# Tuning an antibody Fv against PqqD

The target is coenzyme PQQ synthesis protein D (PqqD) from Bacillaceae: MSLKCECAKNINIVEIDNEWIIMDTENFTVTKVNAIGAYILEEVRGQRELEDIICNIADNYDVDLNTARSDVLIFLEELKGIGLIKNGRA

The starting antibody Fv, numbered sequentially along each chain: VH: EVQLQQSGAELVRAGSSVKMSCKASGYTSTSSRMNWVKQRPGQGLEWIGYIIPSNGETKYNEKFKGKTTLTVDKSSSTAYMQLRSLTSEDSAVYFCARREKSFWAPPTEYWGQGTTLTVSS VL: DISMTQGTSSLSARLGDRVTISCRASQDTNRWLNWYQQKPDGTVSLLIYYKSQLASGVPSRFSGSGSGTDYSLTISTLEQEDIATYFCQQTYNSTRTFGGGTKLEIK

A model of the two together, with the target as the first chain:
């Protein structure tokens, strides 16, 4: 399966007081995430390959690769469910 | 509560090997890496490598390849570090450290109390 | 490997002072920059991760910042319990490296 994802358009990612806020200016929603969630979304917006994102998270958060993959994919499905990302074309 | 209990101080001869332990107690994720860190007297910290307790996978700082072997015993929740061909450069305090799963929350990082290794001529 | 330099090995400050400890990386760490505290008894704890995020249980008087390859740890109001050695650490590449440490003393 392709691991390509795209960030929805009109998304602003802002750090305020050590909190990360994702503003969707098309649907007028605000979503709070932690630093790693913001990192994932910024990397997806920058069109980074999903496997590279997963590897970096495993290395920097001291978890095995399979655990990192599972958690990242679950997070992306949650973001997809609220319209912040969508499946990209390969 | 997670605690990392390291084995006691070691005094060993140059040229020999030593194996020290780090036992985890309390509930922890089996996917979290166990890191090992060296600190020579009066000096900074140096990362040695890690081992993943659930599957035994390792990664080493290139400087410590050949010197160091990391292993785990999953049944006792104990990680081991073996140092071989000991020299005075190996005299140091050695720490194990483990981060509680922090993917979606601020991390908690646990450090053992350190094992002091003294290598004598 | 990314080398980490803490140019000040020792720093003296008074209780209540604002203290800034500096760290420089040989290249951009892409925010994967941590700060550790080692108390005089040898106890090590994580203070800051991902350049600016407070680790669990860390007092809000601690903060982290950075621009380019330059990073800072700031203690807004120095307290007695903050006597320690502070290390920066990068985890961006596979070989994690620490700075040389900055020993903070009360004067």
């Amino acid at each position: 399966m392709s691991l390509k994802c795209e960030c929805a358009k009109n998304i602003n990612i802002v750090e305020i007081d050590n909190e990360w806020i994702i503003m969707d200016t098309e649907n007028f929603t605000v979503t709070k995430v932690n630093a790693i969630g913001a990192y994932i979304l910024e990397e997806v917006r920058g069109q980074r390959e999903l496997e590279d994102i997963i590897c970096n998270i495993a290395d920097n958060y001291d978890v095995d690769l399979n655990t990192a993959r599972s958690d990242v994919l679950i997070f992306l499905e949650e973001l997809k469910g609220i319209g912040l990302i969508k499946n990209g074309r390969a | 509560e997670v605690q990392l209990q390291q084995s006691g101080a070691e005094l060993v001869r140059a040229g020999s090997s030593v194996k020290m332990s780090c036992k985890a107690s309390g509930y922890t994720s089996t996917s979290s890496r166990m890191n090992w860190v060296k600190q020579r007297p009066g000096q900074g910290l140096e990362w040695i490598g890690y081992i993943i307790p659930s599957n035994g996978e390792t990664k080493y700082n290139e400087k410590f390849k050949g010197k160091t072997t990391l292993t785990v015993d999953k049944s006792s929740s104990t990680a081991y570090m073996q140092l071989r061909s000991l020299t005075s450069e190996d005299s140091a305090v050695y720490f194990c450290a483990r981060r509680e799963k922090s993917f979606w929350a601020p991390p908690t990082e646990y450090w053992g109390q350190g094992t002091t290794l003294t290598v004598s001529s | 490997d990314i080398s980490m330099t803490q140019g000040t090995s020792s720093l003296s400050a008074r209780l209540g002072d604002r203290v800034t400890i500096s760290c420089r990386a040989s290249q951009d760490t892409n925010r994967w920059l941590n700060w550790y505290q080692q108390k005089p008894d040898g106890t090590v704890s994580l203070l800051i991760y991902y350049k600016s995020q407070l680790a669990s249980g860390v007092p809000s008087r601690f903060s982290g910042s950075g621009s380019g390859t330059d990073y800072s740890l700031t203690i807004s109001t120095l307290e007695q319990e903050d006597i320690a050695t502070y290390f920066c650490q990068q985890t961006y590449n596979s070989t994690r490296t620490f700075g040389g440490g900055t020993k903070l003393e009360i004067k």

The target site spans helical residues within A35 to I40, N56 to Y61 and T67 to L79, strand residues W20, K32 and V33, and loop residues N18, N34 and D62 to D64. All structures and binding effects here are predictions, not experimental findings.

Each mutant is built from and compared with the template, the best design so far. The starting template has no reliably modelled pose, so its contacts are unknown.

## Heavy-chain R33->V and Y50->W

A charge leaves CDR-H1, and a ring in CDR-H2 grows. What happens to predicted binding?

It gets weaker. The mutant's pose is also uncertain, so contacts cannot explain the loss, and neither change can be singled out.

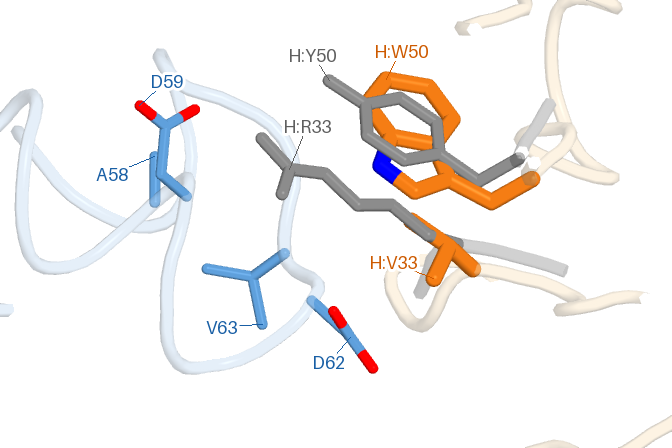
Heavy-chain R33->V and Y50->W with target A58, D59, D62 and V63; close-ups show old side chains gray, new ones orange and target residues blue. Here and below, any dashes link polar atoms that lie close in one sampled model; only those that persist from model to model count as bonds in the text.

## Heavy-chain R33->K

This CDR-H1 change keeps the positive charge. Would it help or hurt the modelled interaction?

Hurt. No dependable pose shows why, but charge alone seems insufficient. Arginine's longer reach and flat head, which can donate several hydrogen bonds, may matter.

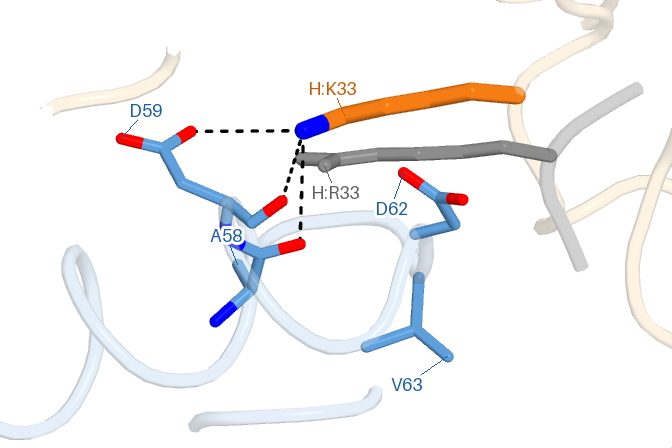
Heavy-chain R33->K with target A58, D59, D62 and V63.

## Light-chain W32->F and T91->I

A CDR-L1 ring shrinks, and CDR-L3 loses a hydroxyl. Would the pair be worth keeping?

No, predicted binding declines. Both changes remove a side-chain hydrogen-bond donor, but with the pose unresolved, that is only a possible cause.

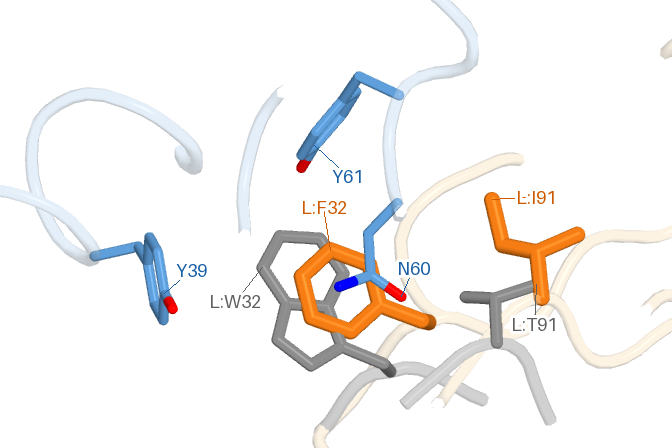
Light-chain W32->F and T91->I with target Y39, N60 and Y61.

## Heavy-chain Y50->W and S102->M

CDR-H2 and CDR-H3 each gain hydrophobic bulk. Does this push predicted affinity up or down?

Down, and the pose stays uncertain. Both mutants with heavy-chain W50 fare worse, though each carries a second change that could be responsible.

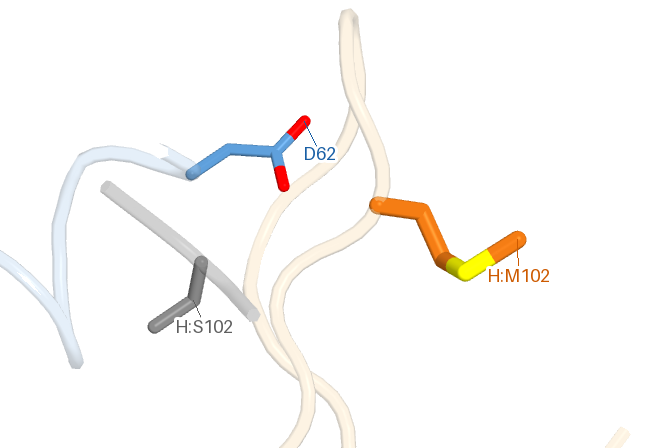
Heavy-chain S102->M with target D62, the old binder laid onto the new pose.

## Heavy-chain R33->M and R99->S

CDR-H1 and CDR-H3 each lose an arginine. Is the expected effect affinity-enhancing, affinity-reducing or neutral?

Affinity-reducing. Shedding positive charge may be costly against an acidic site, although there are no trustworthy contacts to support that reading.

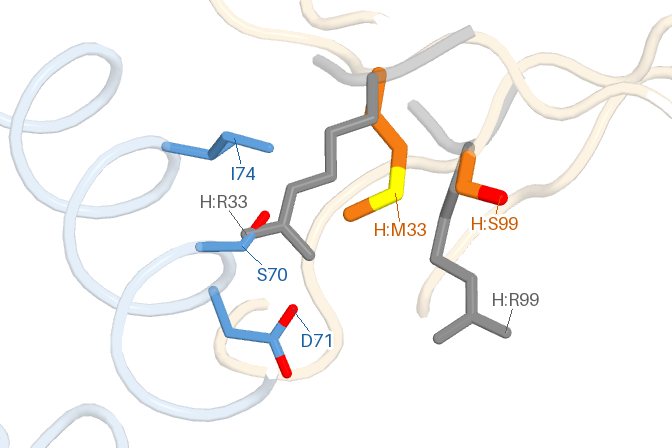
Heavy-chain R33->M and R99->S with target S70, D71 and I74, the old binder laid onto the new pose.

## Heavy-chain F103->I, light-chain R31->N and W32->R

CDR-H3 and CDR-L1 each give up an aromatic residue, and a CDR-L1 charge moves along one position. How does predicted binding respond?

It weakens. Losing two broad rings may reduce the surface available for burial, but the model cannot place this mutant with confidence.

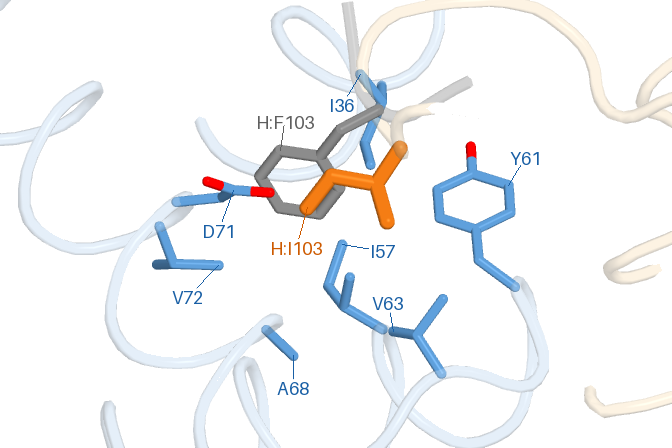
Heavy-chain F103->I with target I36, I57, Y61, V63, A68, D71 and V72.

## Heavy-chain F103->H and W104->F

Both CDR-H3 positions stay aromatic, one more polar and the other smaller. Is that predicted to help or hurt?

Hurt. The pose remains unsettled and offers no explanation, but merely keeping two rings does not appear to be enough.

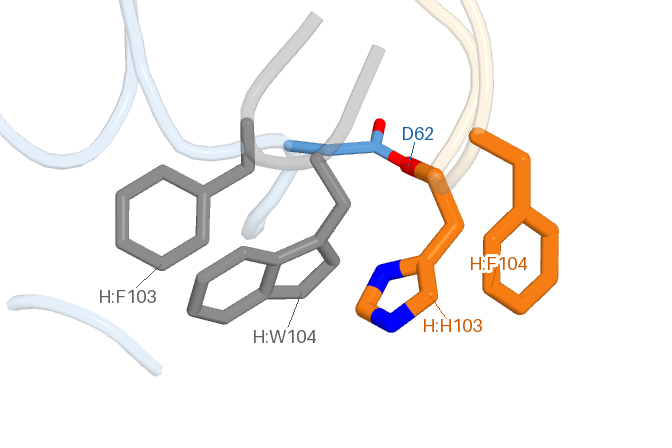
Heavy-chain F103->H and W104->F with target D62, the old binder laid onto the new pose.

## Heavy-chain R33->F and light-chain R96->W

Aromatic residues replace arginines in CDR-H1 and CDR-L3. Are they worth adopting?

No, modelled binding declines, again without a clear pose. Rings cannot form salt bridges, which may be a drawback near the target's aspartates.

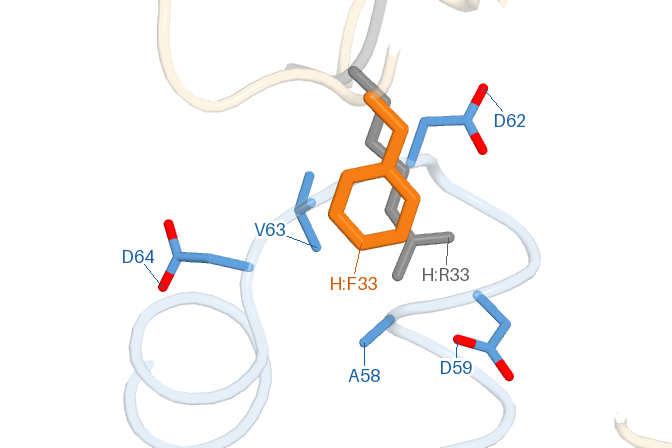
Heavy-chain R33->F with target A58, D59, D62, V63 and D64.

## Heavy-chain S32->K, R33->S and A105->L

A positive charge shifts within CDR-H1, while CDR-H3 gains a leucine. Which way does predicted affinity move?

Down, with no reliable contacts to interpret. Every replacement of heavy-chain R33 has lost ground, suggesting that arginine suits this position, though only the lysine mutant isolates it.

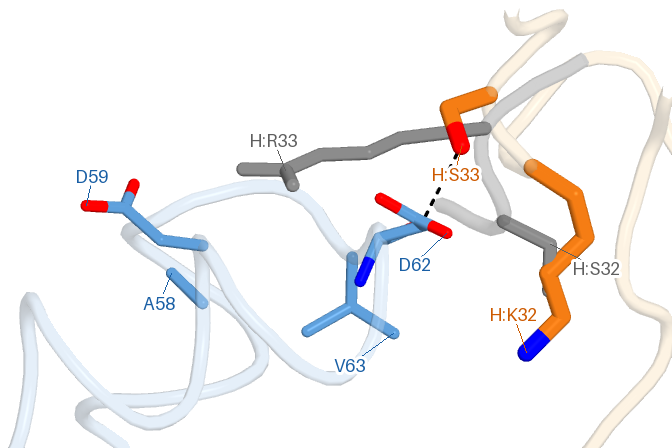
Heavy-chain R33->S and S32->K with target A58, D59, D62 and V63.

## Heavy-chain S31->G and light-chain Y92->Q

CDR-H1 loses a small side chain, and CDR-L3 swaps a ring for an amide. Does the pair enhance, reduce or preserve predicted affinity?

It enhances it, and this mutant becomes the template. A credible pose appears, in which heavy-chain G31 and target D64 share a hydrogen bond between their backbones, while light-chain Q92 grazes target N60. Glycine's flexibility may allow the close approach, but either change could account for the gain.

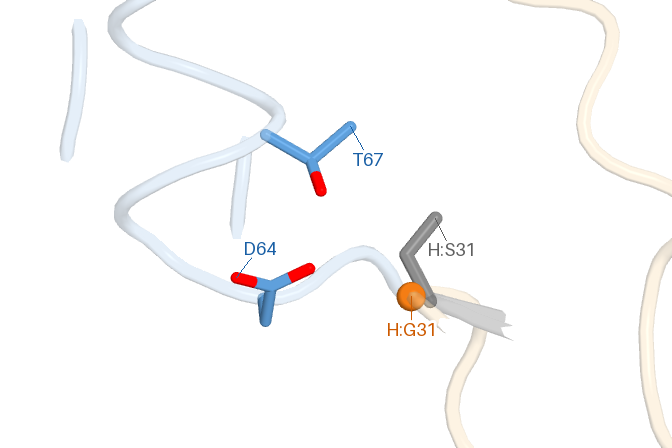
Heavy-chain S31->G with target D64 and T67.

## Heavy-chain K101->Y

This CDR-H3 lysine rests against target T67 and forms a salt bridge with target D71. What happens to predicted binding with tyrosine?

It improves greatly, and the change is carried forward. Heavy-chain Y101 lies against target Y61, V63, T67 and D71, and hydrogen-bonds to D71. The ring probably buries more surface while still giving the aspartate a polar partner.

Its neighbors rearrange too. Heavy-chain F103 leaves target I57 for I40 and F75 and gains a backbone hydrogen bond to target N34. Heavy-chain W104 loses its own bond to N34 and its contact with target I36.

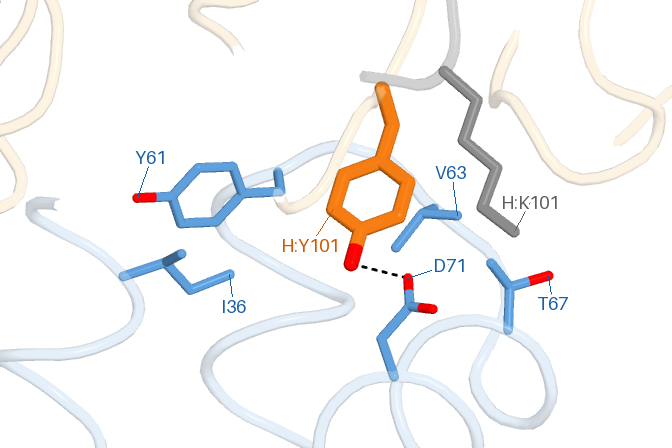
Heavy-chain K101->Y with target I36, Y61, V63, T67 and D71.

## Heavy-chain R99->G and W104->I

In CDR-H3, R99 hydrogen-bonds to the backbone of target N60 and leans on target D62, while W104 sits against target F75. Would these changes help or hurt in the model?

Neither, really, so the template stays. Heavy-chain G99 makes no lasting contact, and I104 only brushes target N34. The lost contacts may be worth little, or the two changes may offset each other.

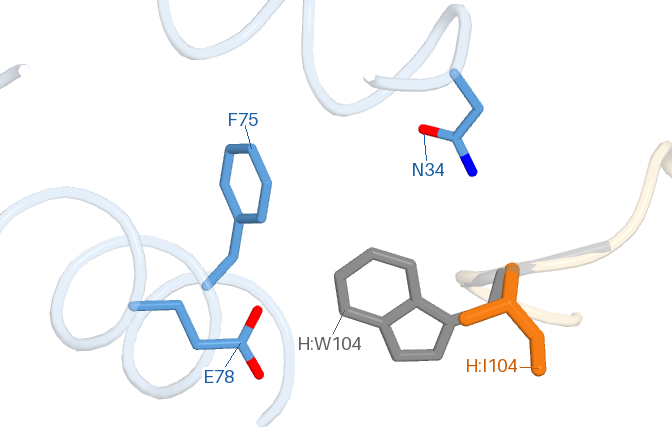
Heavy-chain W104->I with target N34, F75 and E78.

## Heavy-chain W104->Y and A105->T, light-chain N93->S

Heavy-chain W104 meets target F75, and heavy-chain A105 just reaches target N34. Light-chain N93, in CDR-L3, has no consistent partner. Would this trio be worth keeping?

Yes, predicted binding improves, and all three enter the template. Heavy-chain Y104 hydrogen-bonds to target E78, while heavy-chain T105 and light-chain S93 hold no stable contact in this model. A hydroxyl reaching the glutamate is a plausible reason, but no mutant tests it alone.

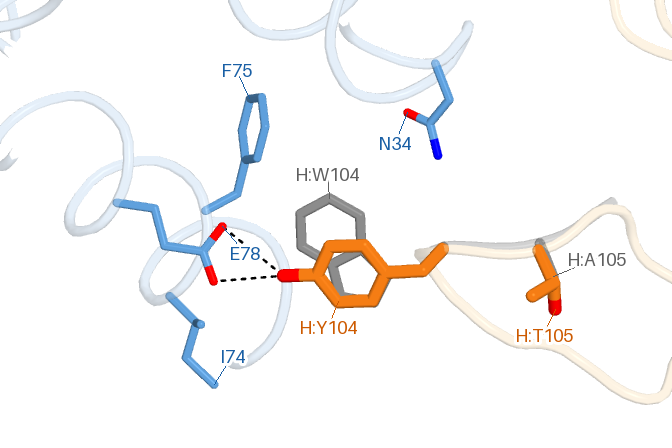
Heavy-chain W104->Y and A105->T with target N34, I74, F75 and E78.

## Heavy-chain F103->S and Y104->I, light-chain Y49->K

Heavy-chain F103 nestles among target I36, I40, D71 and F75, and its backbone bonds to target N34. Heavy-chain Y104 bonds to target E78, and the light-chain framework residue Y49 touches target Y61. Do these changes send predicted affinity up or down?

Sharply down. The pose becomes unreliable, and the template stays. Isoleucine at heavy-chain 104 was tolerated in an earlier pair, so suspicion falls more on the other two changes. Serine in particular could hardly fill the largely hydrophobic pocket that heavy-chain F103 occupies.

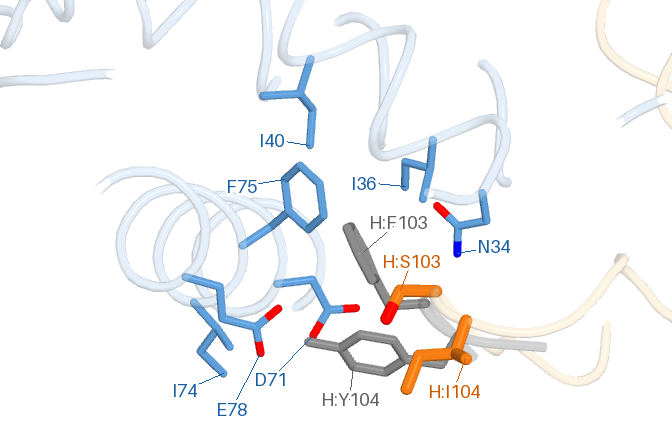
Heavy-chain F103->S and Y104->I with target N34, I36, I40, D71, I74, F75 and E78.

## Heavy-chain R99->L and light-chain Q53->S

Heavy-chain R99 now rests against target D62, and light-chain Q53, in CDR-L2, against target W20 and A35. Is the expected effect affinity-enhancing, affinity-reducing or neutral?

Affinity-enhancing, and both changes are kept. Heavy-chain L99 settles against target Y61, while light-chain S53 only skims target N18, W20 and A35. Heavy-chain F103 also gains Y61, and light-chain Y49 gains A35. Heavy-chain Y101 loses its packing against target D71, and light-chain W32 its contact with Y61.

Leucine may improve the nonpolar surroundings of target Y61, and the earlier glycine mutant also suggests that this arginine is dispensable. The smaller serine could equally contribute by making room.

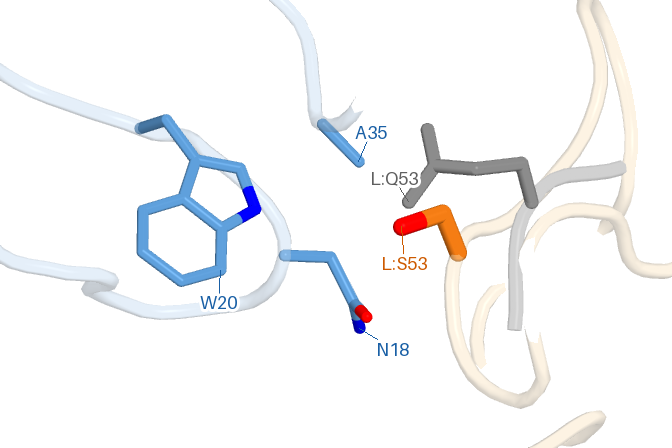
Light-chain Q53->S with target N18, W20 and A35.

## Heavy-chain S32->Q and S102->D

S32, in CDR-H1, lightly touches target D62 and V63. The backbone of S102, in CDR-H3, hydrogen-bonds to target N34 and Y61. What becomes of predicted binding?

It gets weaker, so the template stays. Heavy-chain Q32 keeps the same faint contacts, but D102 holds none. Heavy-chain R33 loses target V63, and heavy-chain F103 loses target I57 and bonds differently to target N34. New packing of heavy-chain L99 with target D62 and heavy-chain Y101 with target D71 does not compensate.

An aspartate near this acidic site may unsettle the loop. The methionine mutant also fared worse, so size could matter, but neither replacement is tested alone.

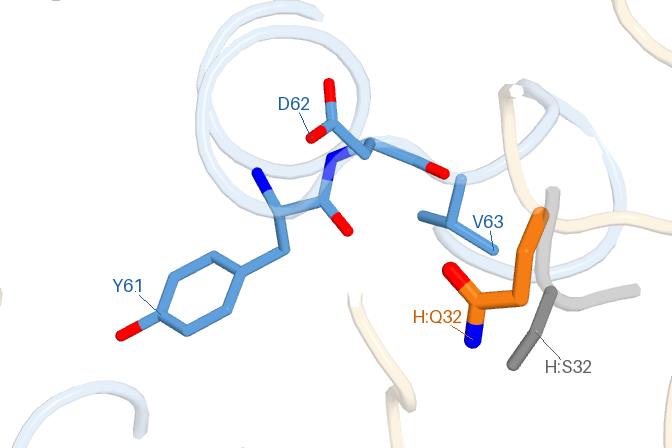
Heavy-chain S32->Q with target Y61, D62 and V63.

## Heavy-chain S29->D

This CDR-H1 serine makes only glancing contact with target T67. Is aspartate predicted to help or hurt?

Neither, really, and the template stays. Heavy-chain D29 has no persistent partner, and heavy-chain R33 loses its backbone hydrogen bond with target D62. The position is probably too peripheral for the charge to matter much.

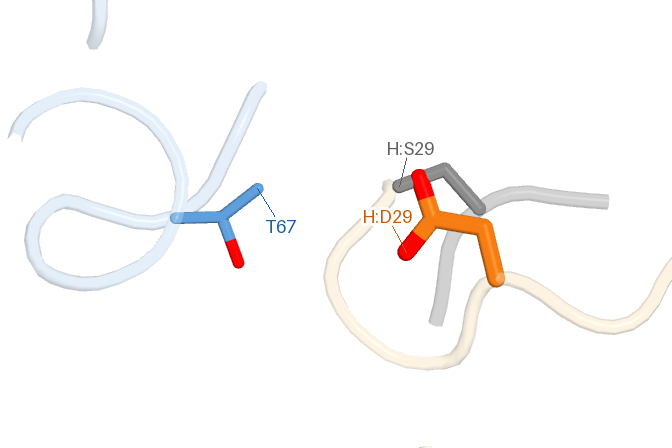
Heavy-chain S29->D with target T67.

## The resulting design

The best design overall is: VH: EVQLQQSGAELVRAGSSVKMSCKASGYTSTGSRMNWVKQRPGQGLEWIGYIIPSNGETKYNEKFKGKTTLTVDKSSSTAYMQLRSLTSEDSAVYFCARLEYSFYTPPTEYWGQGTTLTVSS VL: DISMTQGTSSLSARLGDRVTISCRASQDTNRWLNWYQQKPDGTVSLLIYYKSSLASGVPSRFSGSGSGTDYSLTISTLEQEDIATYFCQQTQSSTRTFGGGTKLEIK

It carries heavy-chain S31->G, R99->L, K101->Y, W104->Y and A105->T, with light-chain Q53->S, Y92->Q and N93->S. Its predicted binding is far better than the start's, and its interface is modelled with confidence.

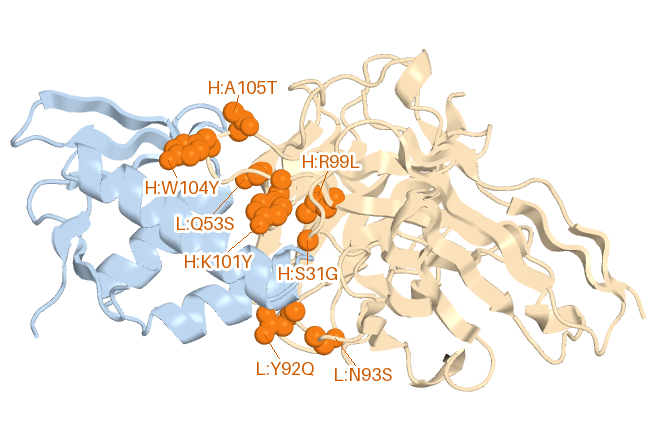
The whole final complex, with the target pale blue, the binder pale orange and side chains that differ from the start as orange spheres.

## What this target wants from a binder

The predictions favor an aromatic CDR-H3. Heavy-chain F103 fills a pocket lined by target I36, I40, I57, Y61, D71, V72 and F75. On either side, tyrosines combine packing with hydrogen bonds: heavy-chain Y101 to target D71, the clearest single gain, and heavy-chain Y104 to target E78. Nonpolar heavy-chain L99 and P107 help enclose target Y61, while the backbone of heavy-chain residues 102 to 105 bonds to target N34.

Around target D62, the models favor arginines and hydrogen-bond donors. Heavy-chain R33 and light-chain R96 form salt bridges with it and bond to the backbones of target A58 and D59, respectively. Heavy-chain N35 also bonds to D62, and flexible heavy-chain G31 pairs with the backbone of target D64. Light-chain aromatics W32, Y49 and Y50 together cover the target helix at A35, I36 and Y39.

The predictions argue against replacing heavy-chain R33, even with lysine. With less certainty, since these changes came in groups, they also discourage removing heavy-chain F103, putting bulk or negative charge at heavy-chain 102, and giving up light-chain W32, Y49 or R96.